Designing an antibody Fv against a bacterial WYL domain protein

The target is a bacterial WYL domain-containing protein, possibly just one domain of it.

Target sequence: MAVNVQMLVTDQLDLGQIRAAIRNRVKLRLVYSDQAGEASERIIWPIGVVYFEAVRLVVGWCELRQDFRHFRTDRIQQVTFLSEVYAAQTCDLLRAWREAEARKNACQVIRSVALEQEVLL

The site spans a helical stretch, neighboring strands and the loops beside them, and offers a mix of charged, polar and hydrophobic side chains. The binder is an antibody Fv, numbered sequentially along each chain.

Starting design: VH: QVQLKESGPGLVAPSQSLSITCTVSGFSLYGPHVNWVRQPPEKGLEWLGMIYAGIFENYNSALKSRLSITKDNSKSQVFLKMNSLQTDDTARYYCAMDDSSTWSMYWGQGTLVTVSA VL: NIMMTQSPSSLAVSAGEKVTMSCKSSQSLFDSLDNKNYLAWYQQKPGQSPKLLIYWASTRDSGVPDRFTGSGSGTDFTLTINSVQTEDLAVYYCHQHYRTSTFGGGTKLEIK

This is the structural model for those sequences.
């Protein structure tokens, strides 16, 4: 029985599995390294993948922070695909995320052209 | 200009339910956290719960079974419901908006709720 | 559940004196994702709503006088008022937003 799928990832994340998790609303557990190399663990509700300044980012609702966060794919040390799914619908999550990004106005988010899940839904 | 205004019943009998409305102006309810906090007379602050974007809710675990937070975006209102009131639920009830950029709260004036027979 | 413990529960000082109060959390409030301590300090004057003083452990909110200084990291945090003024009479609460939200019990500051 395989309730959770664990994948060790360096800087070549399997985006196919991430996109499947987004489609199926599967929660992820990430082990993520900061700039100093310190690891942290968090559970996210993945909603999309975006490209910004030649960096790929996984966008998700972070349960720890209670906010949307962007995770550089090259800093994700480990991804665990949990058996839990999140109930919120993708369209509602994407609208909430876009609203939050518009208010921040800090850096212009380059068009969400890589948010393939919004189109495929 | 951001404003939060709580409206509640004032006096409630024990075992009844409390309903408080927070009316928000100057902000979209779709992005910020809206928190509920209470303060019994001459006591400290107790966080009750929050709602974000109408999608995400979290509650104080000690009170979760009695609490419900909902919102109506069309009226710019957030609602707190608390069941099975007792006299020790007498408090000033605040709504507070959390600015996610600095994680700071902007508080309403609060509304006093007295639970008395 | 993150518990927040403040000490002392109350103190009285004369105007001009330095005041230090402590806030301790049952687990670390530091998030390495953004290198922030998710701790804030609020001031509540008699009859008023709480007002933000310090966020991210040590950053003063706009308009907060320089005499208010936040310090600490992880589980141990301190609010210092370097030269207390009469208008500083209030209860001071620490607040964590690392996981859900929890306030400390407060430190009541009185001016002699």
């Amino acid at each position: 029985m395989a309730v959770n799928v664990q994948m060790l990832v360096t800087d070549q994340l399997d985006l196919g599995q991430i996109r499947a998790a987004i489609r199926n609303r599967v929660k992820l557990r990430l082990v993520y390294s900061d700039q100093a190399g310190e690891a942290s663990e968090r559970i996210i509700w993945p909603i999309g993948v975006v490209y910004f300044e030649a960096v790929r980012l996984v966008v998700g609702w972070c349960e720890l922070r209670q906010d949307f966060r962007h995770f550089r794919t090259d800093r994700i040390q480990q991804v665990t695909f949990l058996s839990e799914v999140y109930a919120a619908q993708t369209c509602d999550l994407l609208r909430a995320w876009r609203e939050a990004e518009a208010r921040k106005n800090a850096c212009q988010v380059i068009r969400s052209v890589a948010l393939e899940q919004e189109v495929l839904l | 200009q951001v404003q939060l205004k709580e409206s509640g019943p004032g006096l409630v009998a024990p075992s009844q339910s409390l309903s408080i409305t927070c009316t928000v102006s100057g902000f979209s309810l779709y992005g910020p956290h809206v928190n509920w906090v209470r303060q019994p007379p001459e006591k400290g602050l107790e966080w009750l719960g929050m709602i974000y974007a109408g999608i995400f809710e979290n509650y104080n675990s000690a009170l979760k079974s009695r609490l419900s937070i909902t919102k109506d975006n069309s009226k710019s209102q957030v609602f707190l419901k608390m069941n099975s009131l007792q006299t020790d639920d007498t408090a000033r009830y605040y709504c507070a908006m959390d600015d996610s950029s600095t994680w700071s709260m902007y508080w309403g004036q609060g509304t006093l709720v007295t639970v008395s027979a | 559940n993150i518990m927040m413990t403040q000490s002392p529960s109350s103190l009285a000082v004369s105007a001009g004196e330095k005041v230090t109060m402590s806030c301790k959390s049952s687990q670390s409030l530091f998030d390495s994702l953004d290198n922030k301590n998710y701790l804030a300090w609020y001031q509540q004057k008699p009859g008023q709503s709480p007002k933000l003083l310090i966020y991210w452990a040590s950053t003063r909110d706009s308009g907060v006088p320089d005499r208010f200084t936040g310090s600490g990291s992880g589980t141990d945090f301190t609010l210092t008022i370097n030269s207390v003024q009469t208008e500083d009479l209030a209860v001071y609460y620490c607040h964590q937003h690392y996981r859900t939200s929890t306030f400390g019990g407060g430190t009541k500051l009185e001016i002699k």

The structures here are modeled, so every effect on binding is a prediction rather than a measurement. Each trial is compared with the parent sequence, the best design up to that point. Binder residues are marked VH or VL.

What does VH Y52R do in CDR-H2? It is predicted to be tolerated, with no real gain, and the parent sequence stays. The tyrosine packs against the target's Trp61 and Phe68. Arginine keeps Trp61 and trades Phe68 for Gln66, hydrogen bonding to its backbone. The polar contact may roughly repay the lost aromatic one.

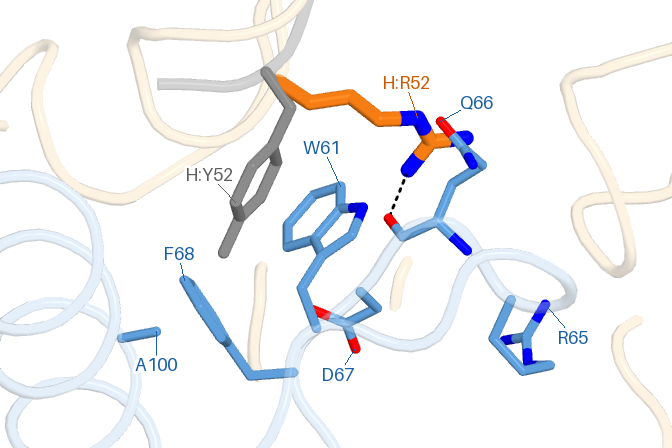
VH Y52R, old side chain gray and new orange, with target residues including Trp61, Gln66 and Phe68 in blue. Here and below, any dashes link polar atoms that lie close in one sampled model; the discussion ignores those that don't recur across predictions.

How does VH H33L fare in CDR-H1? It is predicted to destabilize the complex severely and is dropped. The histidine hydrogen bonds to the backbone of target Gln66, which a leucine side chain cannot do. The variant has no reliable modeled placement, so blaming that bond is an inference.

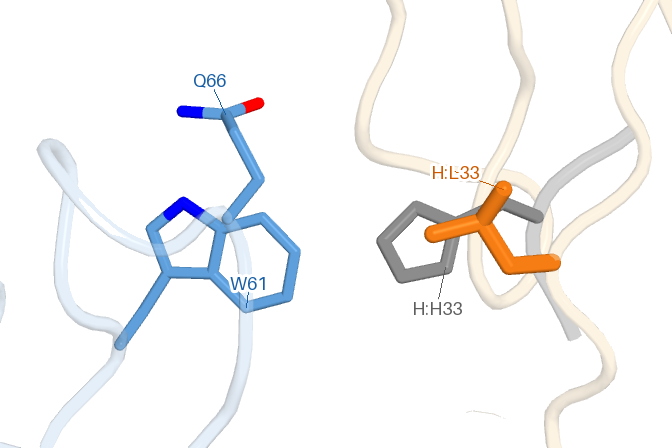
VH H33L beside target Trp61 and Gln66.

What about its neighbor, with VH P32R? This swap is predicted to stabilize the complex and enters the parent sequence. Proline packs against target Arg103, and so does arginine, despite bringing like charges together. Elsewhere, VH Trp103 leaves target Asp67, and VL Leu33 leaves target Arg69 and Phe71. These contacts do not explain the gain.

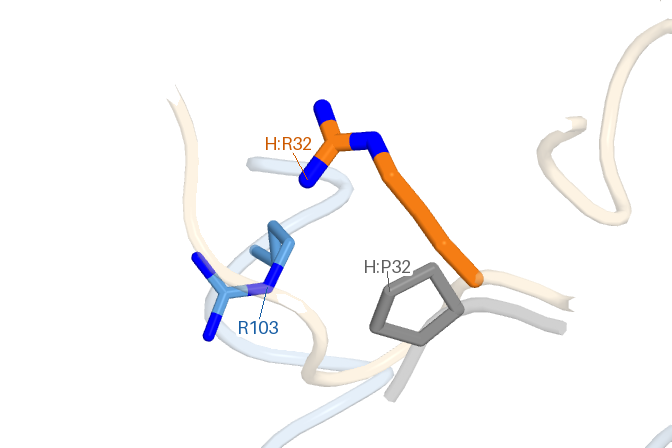
VH P32R beside target Arg103.

What comes of VH G54N in CDR-H2? It brings a predicted gain and is carried forward. Glycine has no consistent contact, whereas asparagine rests against target Asp92, and the adjacent VH Ile55 now reaches target Trp61. A modest polar side chain probably fills unused space beside the helix.

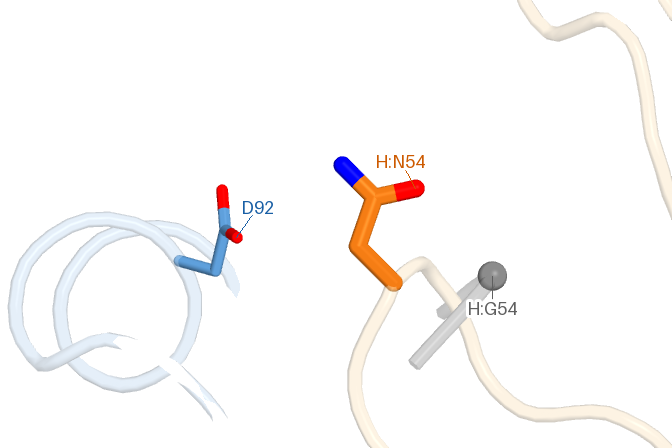
VH G54N beside target Asp92.

How do VH D99E and VL Y38H act together? The pair is predicted to be neutral and is not kept. In CDR-H3, the aspartate has no lasting contact, and glutamate only grazes target Arg103. In CDR-L1, histidine preserves the tyrosine's packing on target Arg65 and adds a hydrogen bond to it. VL Asp31 and Leu33 gain contacts with target Arg69, while VL Ser32 loses its bond to target Asp34.

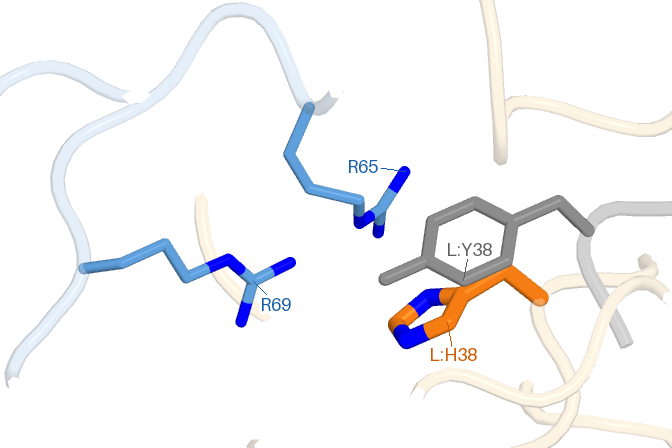
VL Y38H with target Arg65 and Arg69.

What happens with a different ring, in VH H33F? The result is a large predicted loss, again without a dependable model of the complex, and the parent sequence stands. Phenylalanine is flat like histidine but cannot supply the hydrogen bond to the target's Gln66 backbone. Together with the leucine result, this suggests that the position needs histidine's polarity, its particular shape, or both.

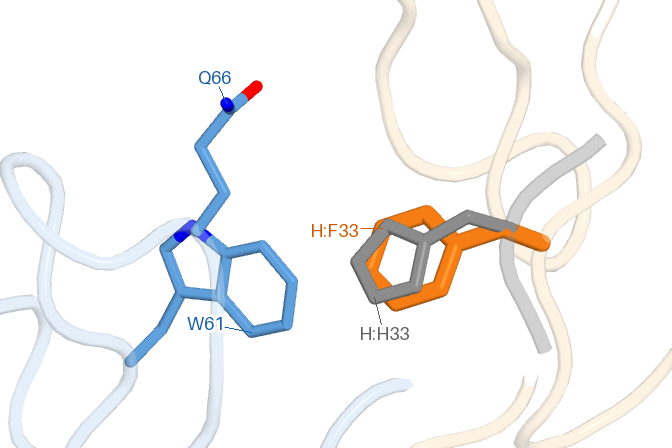
VH H33F beside target Trp61 and Gln66.

Where do VH S100D and VL S32Y lead? Together they are expected neither to help nor to hurt, and both are set aside. VH Ser100 hydrogen bonds to target Asp67; aspartate instead forms a salt bridge with target Arg103 and lies against Lys104. VL Ser32 hydrogen bonds to target Asp34; tyrosine instead packs on Glu38. Each new contact costs an old one, which may explain the even result.

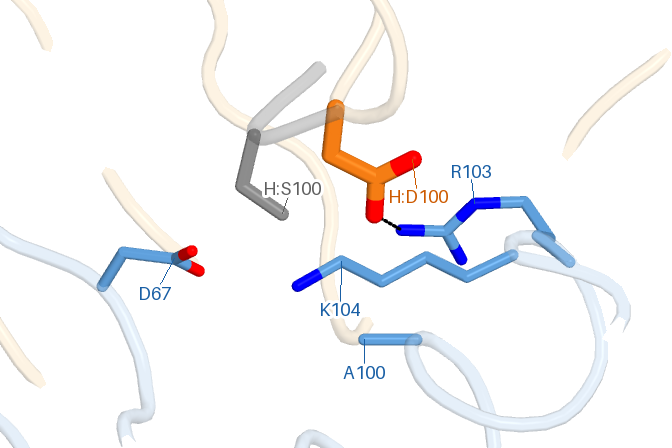
VH S100D with target Asp67, Ala100, Arg103 and Lys104.

What is the effect of VH G31D in CDR-H1? It is predicted to be tolerated without benefit, so glycine remains. Aspartate keeps the glycine's backbone hydrogen bond to target Arg103 and adds a salt bridge to the same residue. It also presses against the negatively charged target Glu99, and VH Tyr30 slips off target Ala96. These costs plausibly cancel the attraction.

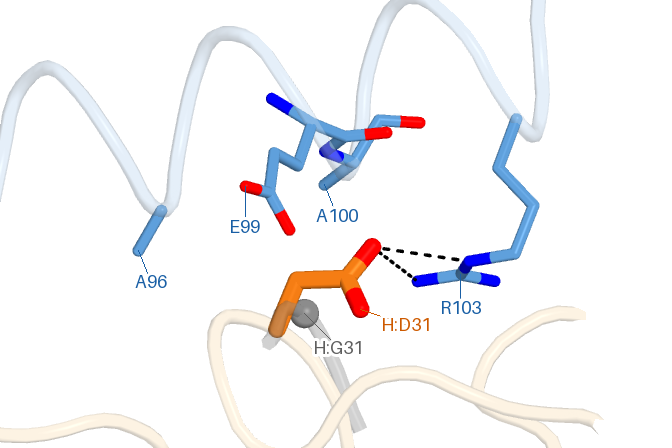
VH G31D with target Ala96, Glu99, Ala100 and Arg103.

And what of VH S28D combined with VH G31S? The pair is predicted to be advantageous, and both swaps join the parent sequence. VH Ser31 keeps the backbone bond to target Arg103 and adds a side-chain hydrogen bond without adding charge. VH Ser28 only brushes target Glu99, and aspartate puts a like charge near it. Elsewhere, VH Ile55 gains target Ala88, and VL Tyr38 hydrogen bonds to target Arg65. The serine's chemistry looks the more favorable, but neither swap is tested alone.

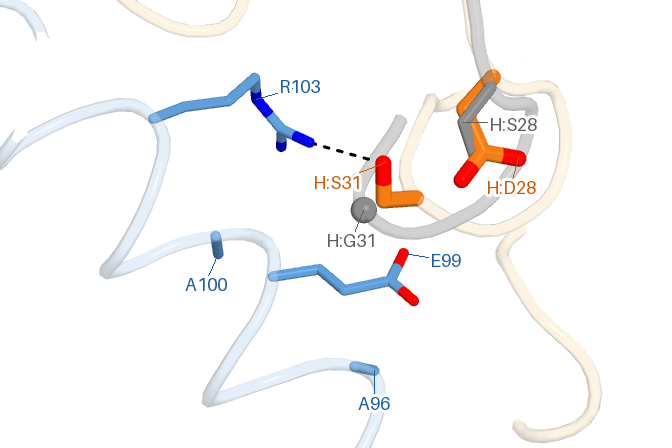
VH G31S and VH S28D with target Ala96, Glu99, Ala100 and Arg103.

What follows from VH Y30P with VL Y38F? The combination is expected to hurt and is discarded. VH Tyr30 packs on target Arg95 and Ala96 and hydrogen bonds to the Asp92 backbone; proline gives all this up and merely skims Glu99. VL Phe38 still packs on target Arg65 but lacks the hydroxyl that bonded to it. Either change could contribute to the loss.

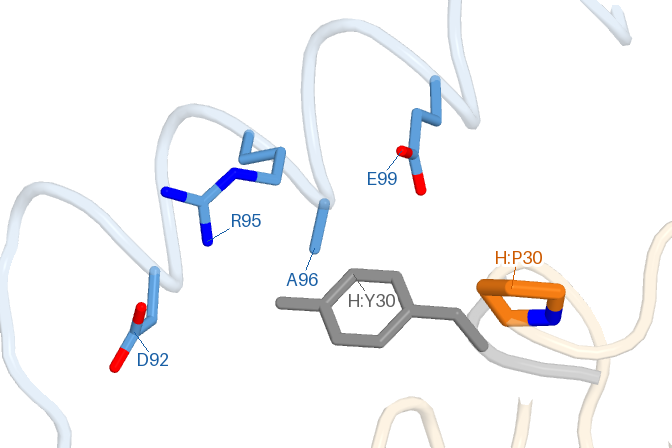
VH Y30P with target Asp92, Arg95, Ala96 and Glu99.

How does VH Y30F do alongside VH S101K? Predicted binding is essentially unchanged, and the parent sequence stays. Phenylalanine loses the hydrogen bond to the target's Asp92 backbone but packs on Asp92, Arg95 and Ala96. Neither serine nor lysine at VH position 101 engages the target consistently. This suggests that the ring at VH position 30 matters more than its hydroxyl, though both trials there involve a second swap.

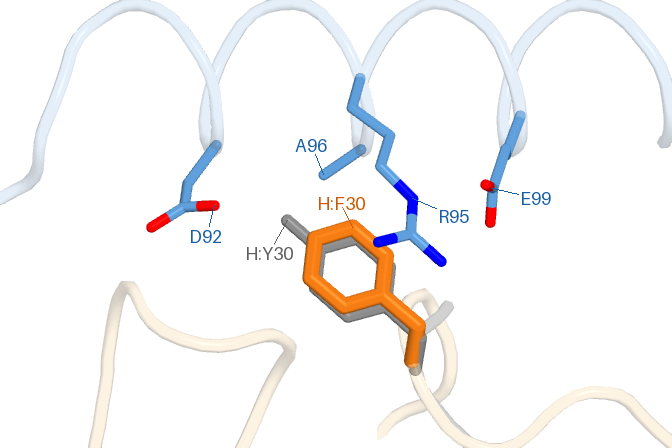
VH Y30F with target Asp92, Arg95, Ala96 and Glu99.

What do VH F56T and VL L33I produce? They are predicted to be severely damaging and are rejected. VH Phe56 packs against target Trp45, Trp61 and Gln66, while the smaller threonine holds no steady contact. VL Ile33 keeps the leucine's contacts with target Tyr32 and Arg42 but loses Asp34. VH Ile55 shifts toward target Trp45 and away from Asp92. Removing a ring from two tryptophans seems the likelier cause, although this trial cannot separate the swaps.

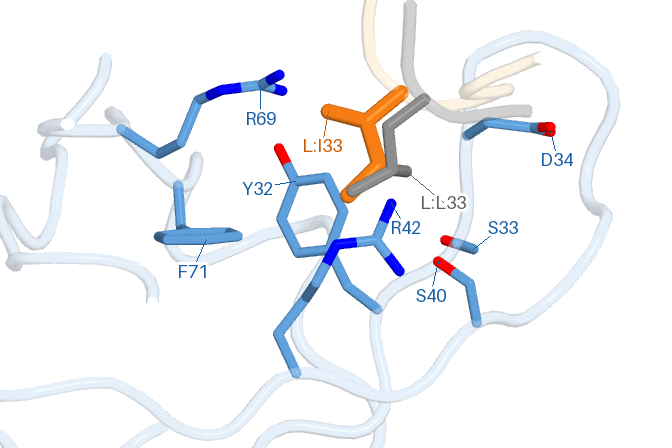
VL L33I with target residues including Tyr32, Asp34 and Arg42.

What does VH D99E do by itself? It is predicted to be neutral and is not adopted. Neither acid makes a stable contact with the target, so the extra methylene apparently has little to act on. VL Tyr98 regains packing on target Arg65, to no evident benefit.

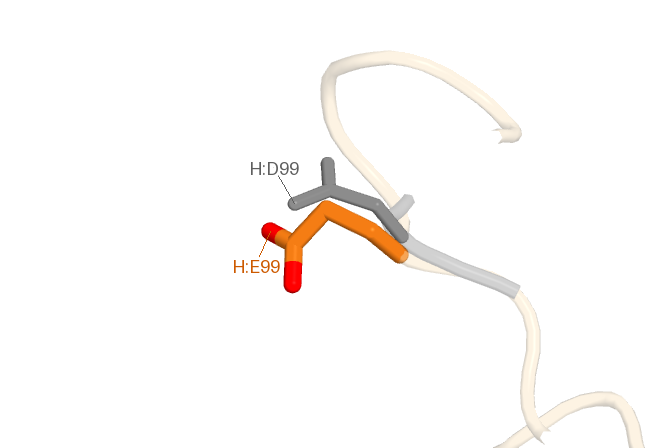
VH D99E, with no target residue near enough to be drawn.

How about VH I55V in CDR-H2? This swap is predicted to destabilize the complex, so isoleucine stays. Isoleucine touches target Trp61, Phe68, Ala88, Asp92 and Leu93. Valine, one carbon shorter, keeps only Ala88 and Asp92. The large hydrophobic partners are the ones lost, suggesting that this patch rewards a side chain long enough to fill it.

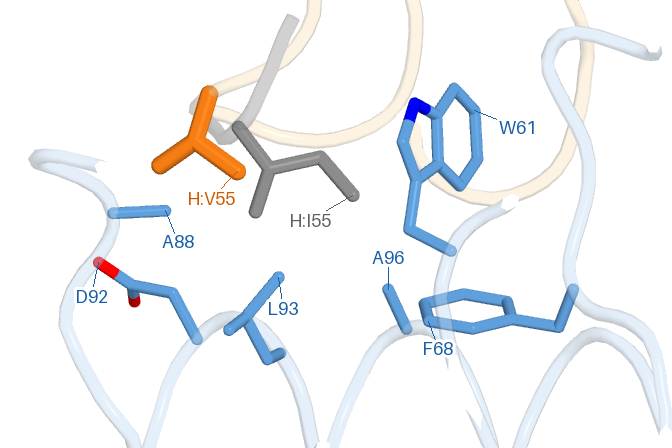
VH I55V with target Trp61, Phe68, Ala88, Asp92, Leu93 and Ala96.

What does VL L33I do on its own? It is predicted to be tolerated, with no gain, and leucine is retained. As before, isoleucine packs on target Tyr32 and Arg42 and gives up Asp34. Since this costs little by itself, the earlier large loss most likely comes from VH F56T.

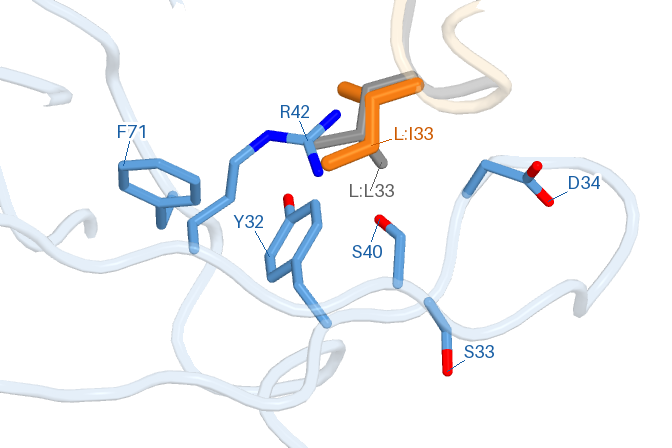
VL L33I with target residues including Tyr32, Asp34, Arg42 and Phe71.

The best design overall carries VH S28D, G31S, P32R and G54N, with VL unchanged. It is predicted to bind far better than the starting design, and its interface is modeled with confidence.

Final design: VH: QVQLKESGPGLVAPSQSLSITCTVSGFDLYSRHVNWVRQPPEKGLEWLGMIYANIFENYNSALKSRLSITKDNSKSQVFLKMNSLQTDDTARYYCAMDDSSTWSMYWGQGTLVTVSA VL: NIMMTQSPSSLAVSAGEKVTMSCKSSQSLFDSLDNKNYLAWYQQKPGQSPKLLIYWASTRDSGVPDRFTGSGSGTDFTLTINSVQTEDLAVYYCHQHYRTSTFGGGTKLEIK

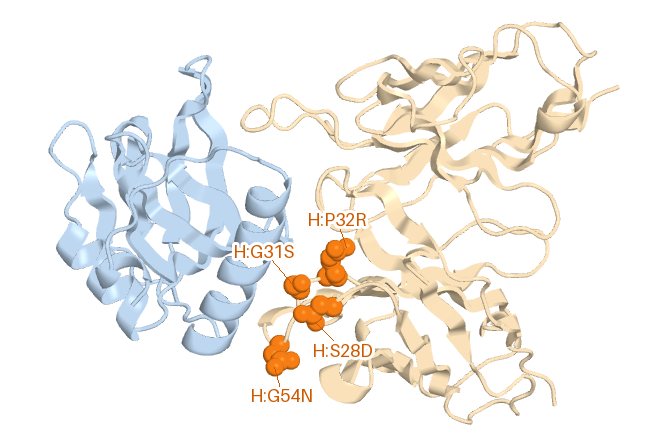
The whole final complex, target pale blue and binder pale orange, with side chains that differ from the start as orange spheres.

What, then, does this target want from a binder? The predictions favor full hydrophobic coverage of the patch around its Trp45, Trp61, Phe68 and Leu93, supplied by isoleucine at VH 55 and an aromatic ring at VH 56. They also favor histidine at VH 33, bonded to the target's Gln66 backbone.

Along the target's helix, they favor asparagine at VH 54 against Asp92, and probably an aromatic ring at VH 30 over Arg95 and Ala96. Near target Arg103, they favor arginine at VH 32, for unclear reasons, and serine at VH 31, judged only together with aspartate at VH 28.

In the final model, VL Asp31 and Asp34 pair with the target's Arg42, Arg65 and Arg69, although no trial changes either acid. VL Tyr38 offers target Arg65 a ring and a hydrogen bond, and VL 33 accepts leucine or isoleucine.

The predictions argue against shrinking VH 55 or 56 and against nonpolar replacements for VH His33. They also give no reason to chase a salt bridge to target Arg103 when it displaces an existing bond or sets an acid against the target's Glu99.